Designing a Minibinder Against a Bacillus DMP19 Domain Protein

A tryptophan on one of the target's helices is the landmark of this site, offering its broad indole ring to the binder. The target is the DNA mimic protein DMP19 C-terminal domain-containing protein of an unclassified Bacillus, and the binder is a helical protein of 69 residues. All structures here are computed models of the pair, and all binding outcomes are predicted from them rather than measured.

Target sequence: MKNKAKRNDAPNRDEIWNTVLATLTITEDLEDNPTLRESSILFYYYAELESGGHEAWLNWLSEDIAQAGIDNYLNELTDILKKIGADSYAEILYTYGKDMWELHLALENSGKGEKRFYEIIHKADAAYYKLDGNLQLLIEDYFVENYSQLVGEN

Starting binder sequence: PMEYLEEFLDFLEENPGKISEEELKELKPEMKEDIVEEYGGTLSKRQLAKIFALFFGVIFKLWQKLAAQ

Predicted complex (target, then binder):
Amino acid sequence: MKNKAKRNDAPNRDEIWNTVLATLTITEDLEDNPTLRESSILFYYYAELESGGHEAWLNWLSEDIAQAGIDNYLNELTDILKKIGADSYAEILYTYGKDMWELHLALENSGKGEKRFYEIIHKADAAYYKLDGNLQLLIEDYFVENYSQLVGEN
Amino acid sequence: PMEYLEEFLDFLEENPGKISEEELKELKPEMKEDIVEEYGGTLSKRQLAKIFALFFGVIFKLWQKLAAQ
Repeated sequence: MKNKAKRNDAPNRDEIWNTVLATLTITEDLEDNPTLRESSILFYYYAELESGGHEAWLNWLSEDIAQAGIDNYLNELTDILKKIGADSYAEILYTYGKDMWELHLALENSGKGEKRFYEIIHKADAAYYKLDGNLQLLIEDYFVENYSQLVGEN
Repeated sequence: PMEYLEEFLDFLEENPGKISEEELKELKPEMKEDIVEEYGGTLSKRQLAKIFALFFGVIFKLWQKLAAQ
């Protein structure tokens, strides 16, 4: 009978990716683990950008952004992006991030600014897609480097 | 959402190379809408976002692995 825990002591990159994602999903209190919180902010940005762009990110992460405040949330996101070597992605958020959030709120609260909101969203999305997929590899490297901290190794 | 994920993973494994990267990107927002429509009455918006992000991450990695064969 083979013991699952003993199949190669070093998980491969795909196994690490899946395990970290599962941990992010099941962890209820990210405030107690700064590395896990950074990873959560980073990964959900990536996932929403790949599925619906910055509009999806704003819609689906709005509660988290509002709780932290836009300046704090952008600082956390741009800090982790720079830490992993994704400076070009951080520049997108430096350029457009606060304006996108403020226009999102104006649109949600009063229906104002729709044209300007989508102009900014389309520019930010275009800048993201021009960088063409490098973000995922940088996130993978970060997960590998920090695996024990992310999945609860002492 | 597990039924939806399992069906899509099975499709990918049985049909390697049948979905281009561009087609996969077009299917991602459709998947989120289906999950929201099916489960939005029982799960919070934050829970739905987390579930979708997990599914997306797992599906994309499997697709990459199969495309590299």

That tryptophan, W60, initially meets K32 and V36 of binder helix 2 and K45, L48 and A49 of helix 3. Helix 3 continues across the target's Y44 and A47 toward W17, among acidic target residues that include D14, E48, E50, D64 and E140. Each round mutates the parent sequence, meaning the best design so far, and is judged against it.

Round 1. The mutation K61I, in helix 3, is predicted to impair binding. The parent's lysine lies against the target's D14 and W17 and forms salt bridges with D14 and E140. Isoleucine cannot pair with those acids, a plausible cost, although the variant has no reliable placement in which to check this.

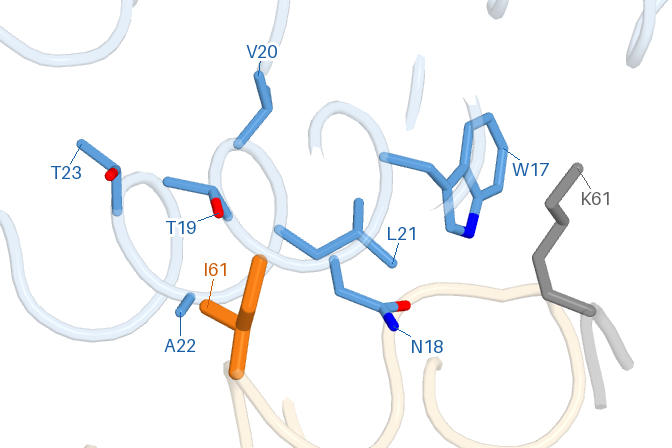
K61I overlaid on the parent's pose, with the old side chain in gray, the new one in orange and target residues, including W17, N18 and L21, in blue. Throughout, dashed lines are the polar contacts of just the one model drawn; some don't hold up in repeat predictions, and the text doesn't count them.

Round 2. With K28M, K45H and L54V, predicted affinity is higher, and this becomes the parent sequence. M28 gives up a salt bridge to the target's E50, which binder K25 takes over. H45 keeps the hydrogen bond to the target's N59 backbone and the W60 contact while adding E63. V54 still touches target L21 but leaves T25. The gain cannot be assigned to any one mutation.

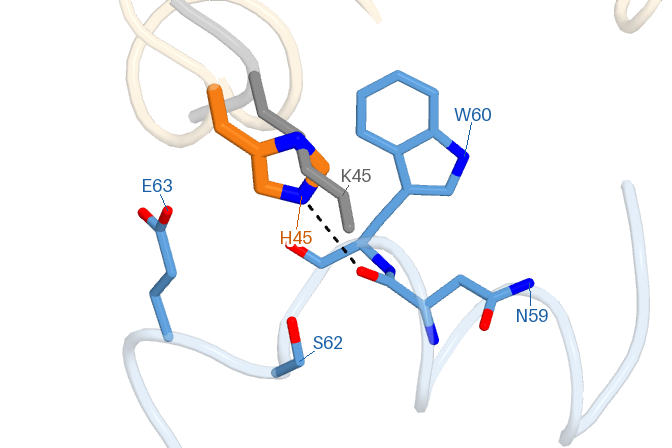
K45H beside target residues N59, W60 and E63.

Round 3. A53R is expected to hurt. The alanine in helix 3 sits against the target's F43 and Y44, whereas arginine meets Y44 and A47 and forms a salt bridge with E48. Meanwhile binder H45 and R46 lose their hydrogen bonds to target N59 and Q67, suggesting that the longer side chain displaces the start of the helix.

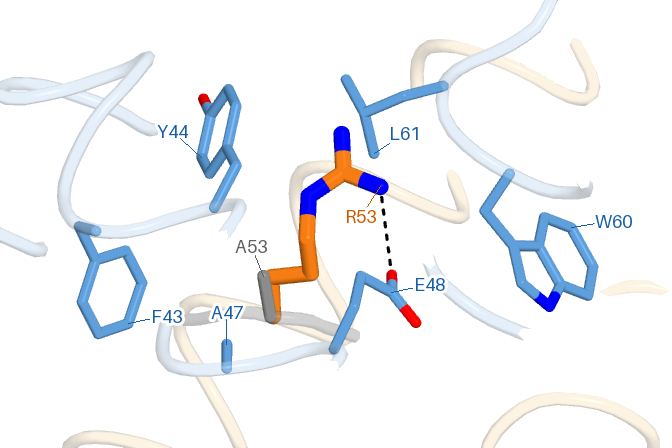
A53R among target residues F43, Y44, A47 and E48.

Round 4. After H45R, computed binding goes up, and the arginine is carried forward. It stays on the target's W60 but lacks histidine's N59 hydrogen bond and E63 contact. A close approach between binder E21 and target E50 disappears, perhaps easing repulsion, but the local contacts do not explain the gain.

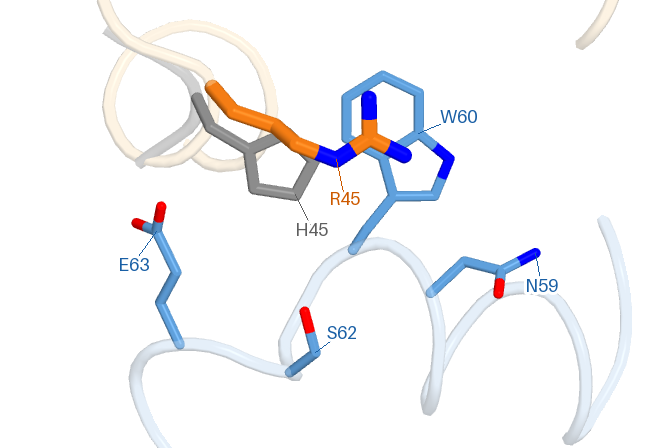
H45R with target residues N59, W60 and E63.

Round 5. The combination of K32L, A49F, K50W and V58W is predicted to destabilize the complex severely. In the parent, K32 pairs with the target's E48, A49 rests on W60, K50 lies along Y44, and V58 grazes W17, N18 and L21. The variant cannot be placed with confidence. Losing a charge pair while crowding helix 3 with aromatic rings is a likely cause.

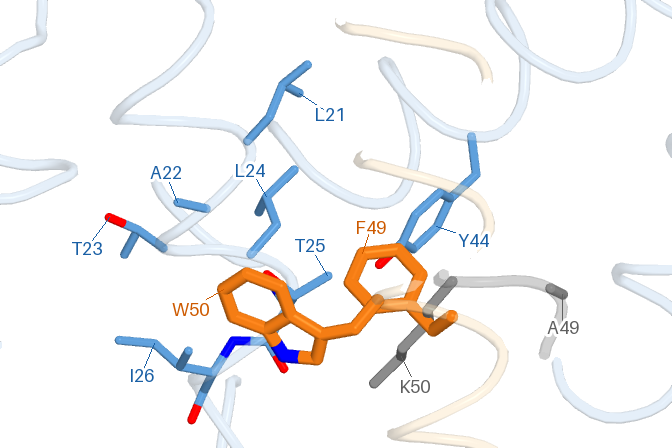
A49F and K50W overlaid on the parent's pose, near target residues L21, T25 and Y44.

Round 6. F56V and K61Y together are predicted to improve binding, and both enter the parent sequence. V56 retains the target's A47 and S51 but releases Y46 and E50, and binder F60 now reaches E50. Y61 trades lysine's salt bridges for hydrogen bonds to the side chain and backbone of target D14, while lying against W17 and E140. A ring tipped with a hydroxyl may suit this partly aromatic, partly acidic patch.

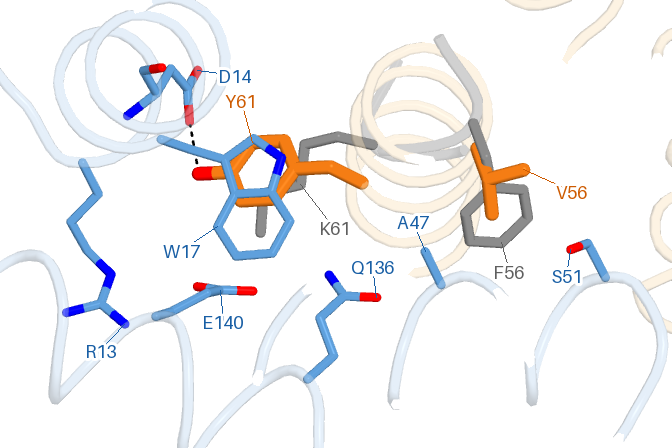
K61Y and F56V with target residues D14, W17, A47, S51 and E140.

Round 7. With G57A, predicted affinity is far lower. The backbone hydrogen bond from helix 3 to the target's W17 survives, and the added methyl group meets F43. Elsewhere, binder R46 gains polar contacts with target E63 and Q67, while K25 loses its bridge to E50. The helix probably lies too close to the target here to accept a side chain.

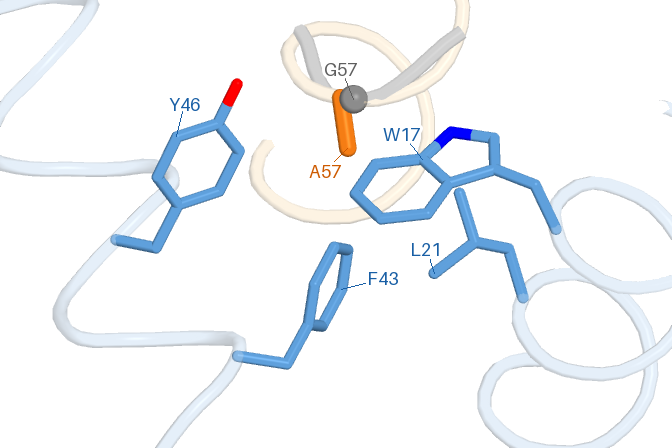
G57A near target residues W17, L21, F43 and Y46.

Round 8. P29V, L48I, F52Y and V54Y leave computed binding about the same, so none is kept. I48 makes fuller contact with the target's W60, Y52 leaves W60 to hydrogen-bond with S51, and Y54 extends from L21 to A22. However, binder positions 28 and 29 lose touch with S51, K32 loses its hydrogen bond there, and K25 its salt bridge. Gains and losses may cancel.

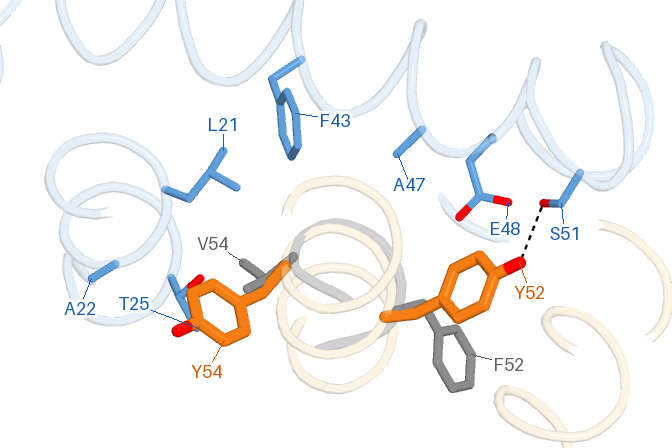
V54Y and F52Y with target residues L21, A22 and S51.

Round 9. Computed binding goes down sharply with M28E, R45F, A53M and K65F, and no dependable pose emerges. Previously M28 touches the target's S51, R45 meets N59 and W60, A53 fits against F43 and Y44, and K65 has no lasting partner. A more negative binder facing an acidic site could be responsible, as could bulk at position 53.

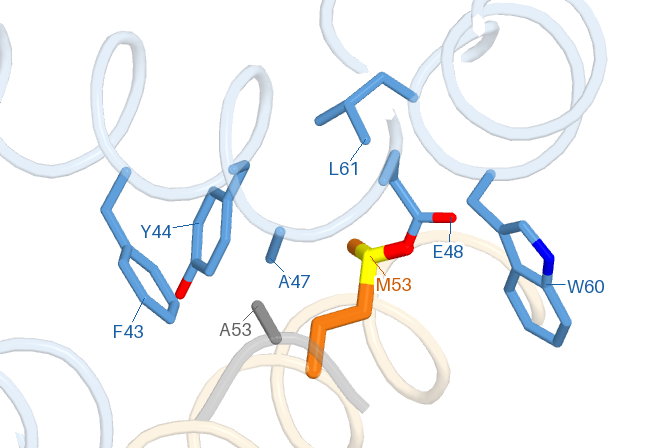
A53M among target residues F43, Y44, A47 and E48.

Round 10. F52I is expected to help and joins the parent sequence. Like phenylalanine, the smaller isoleucine contacts the target's W60. Binder R46 gains a salt bridge to target E63 and a hydrogen bond to Q67, while K25 loses its bridge to E50. The same shifts accompany the loss in round 7, so an easier fit beside W60 seems the likelier explanation.

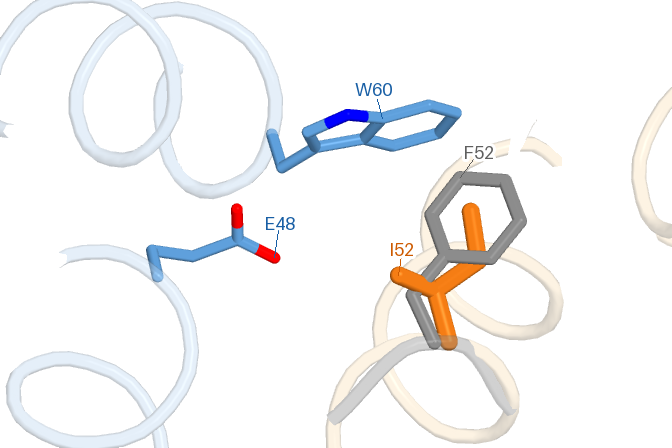
F52I beside target residues E48 and W60.

Round 11. Pairing R45H with F60L is predicted to impair binding. H45 keeps the target's W60 and adds E63, while L60, further along helix 3, keeps E50 and adds Y46. The contacts broaden, so they do not account for the decline.

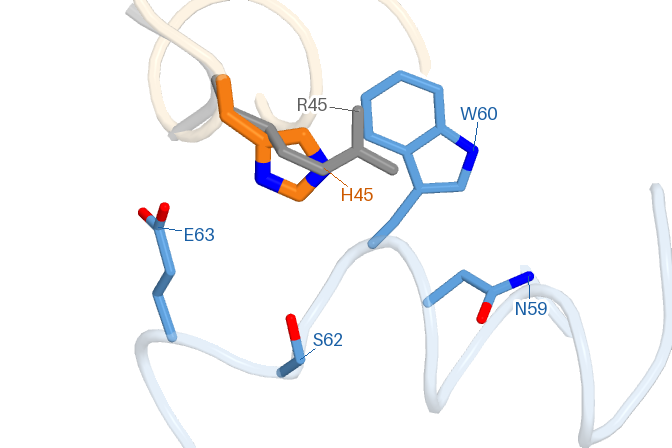
R45H near target residues N59, W60 and E63.

Round 12. P29A, R45H, I52A and F60L are predicted to stabilize the complex, and all four are adopted. H45 now hydrogen-bonds to the target backbone at N59 and W60, L60 again reaches Y46, A29 brushes S51, and A52 stays on W60. Binder K32 also settles against S51 and W60, although R46 loses its bridge to E63. Only P29A and I52A distinguish this variant from that of round 11, so one or both reverse the outcome, perhaps by letting the helices seat more closely.

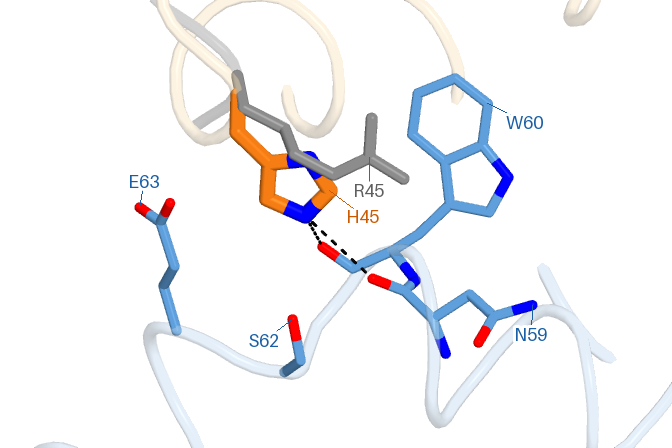
R45H with target residues N59, W60, S62 and E63.

Round 13. For K32R, in helix 2, predicted affinity is lower. Arginine preserves the salt bridge to the target's E48 and the W60 contact, but loses lysine's hydrogen bond and packing with S51. Binder K25 and M28 also leave target E50 and S51. Charge alone appears insufficient, and the broad guanidinium group may fit less well than lysine's compact tip.

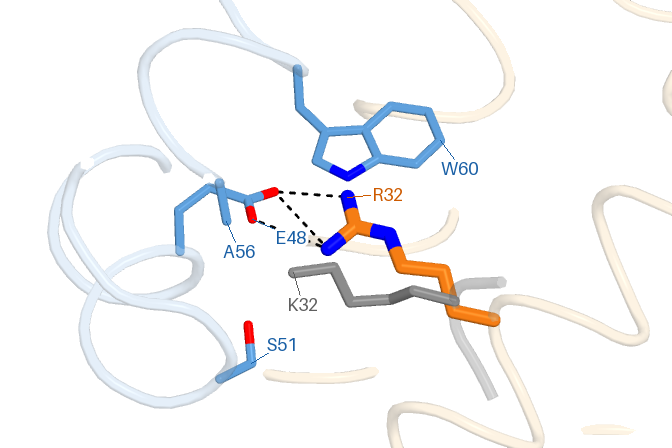
K32R among target residues E48, S51 and W60.

Round 14. V56A, L60I and Y61K are expected to hurt greatly. A56 no longer holds the target's A47 and S51, I60 loses Y46, and K61 restores salt bridges to D14 and E140 in place of tyrosine's hydrogen bond. Binder K32 and A52 also slip off target W60. The recovered charge pairs seem unable to offset the lost packing.

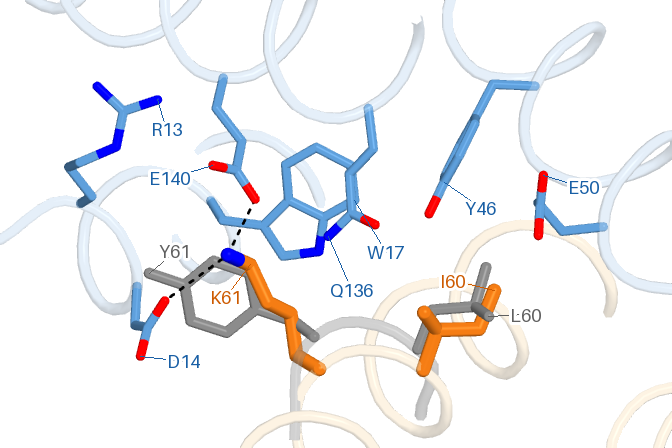
Y61K and L60I with target residues D14, W17, Y46, E50 and E140.

Round 15. K25E has little effect on predicted affinity, and the parent sequence stands. Like lysine, the glutamate in helix 2 touches the target's E50, and it adds contact with S51 and a hydrogen bond to Y129. Binder R46 also regains its bridge to E63. These additions may simply balance the cost of placing one acid beside another.

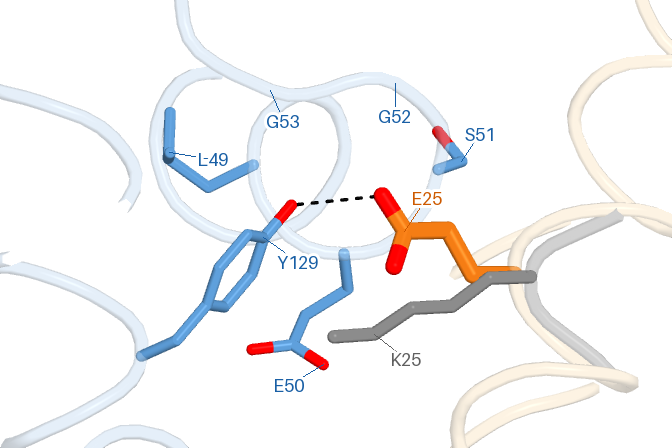
K25E near target residues E50, S51 and Y129.

Round 16. K32M with G57W is predicted to impair binding severely, leaving the binder's position uncertain. Methionine cannot supply lysine's salt bridge to the target's E48 or its hydrogen bond to S51. Tryptophan probably clashes where the glycine backbone approaches target W17, in keeping with round 7.

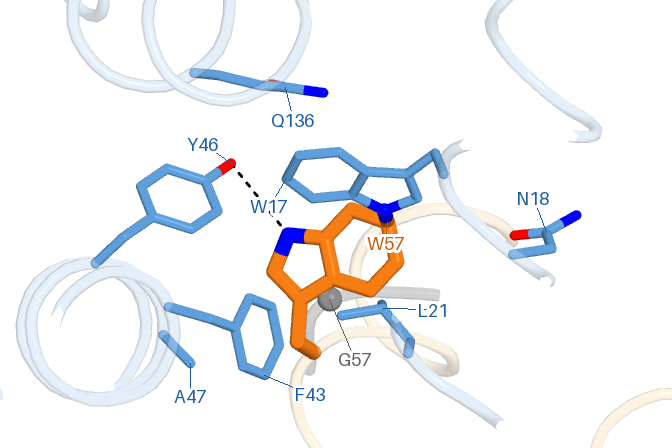
G57W among target residues W17, L21, F43 and Y46.

The best design is that of round 12, with predicted binding far better than at the start and a confidently modeled interface. It carries K28M, P29A, K45H, F52A, L54V, F56V, F60L and K61Y.

Final binder sequence: PMEYLEEFLDFLEENPGKISEEELKELMAEMKEDIVEEYGGTLSHRQLAKIAAVFVGVILYLWQKLAAQ

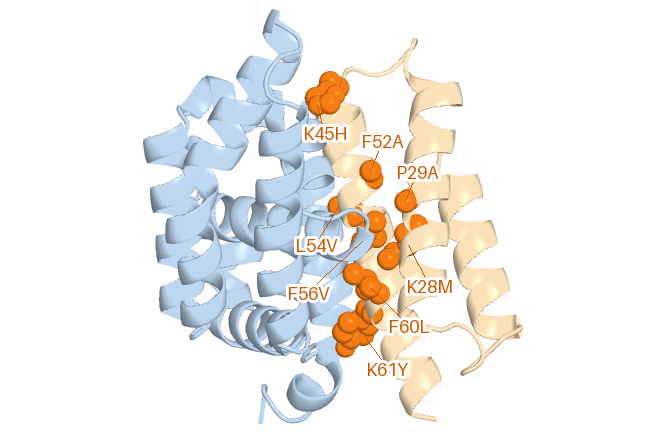
The final complex, with the target in pale blue, the binder in pale orange and side chains that differ from the start as orange spheres.

Against this target, the predictions favor a binder whose helix 3 lies close to the surface, with glycine at 57 by the target's W17, alanine at 53 on Y44, and small residues at 49 and 52 on W60. Medium aliphatic side chains at 56 and 60 cover the target's A47, S51, Y46 and E50, and tyrosine at 61 meets D14 and W17, though these choices are supported only in combination. Among polar residues, the predictions favor lysine at 32 for target E48 and S51, and histidine or arginine at 45 depending on the surrounding sequence. They disfavor any side chain at 57, bulk at 53, isoleucine at 61 and arginine at 32, and they give little reason to trade close fit for an extra salt bridge.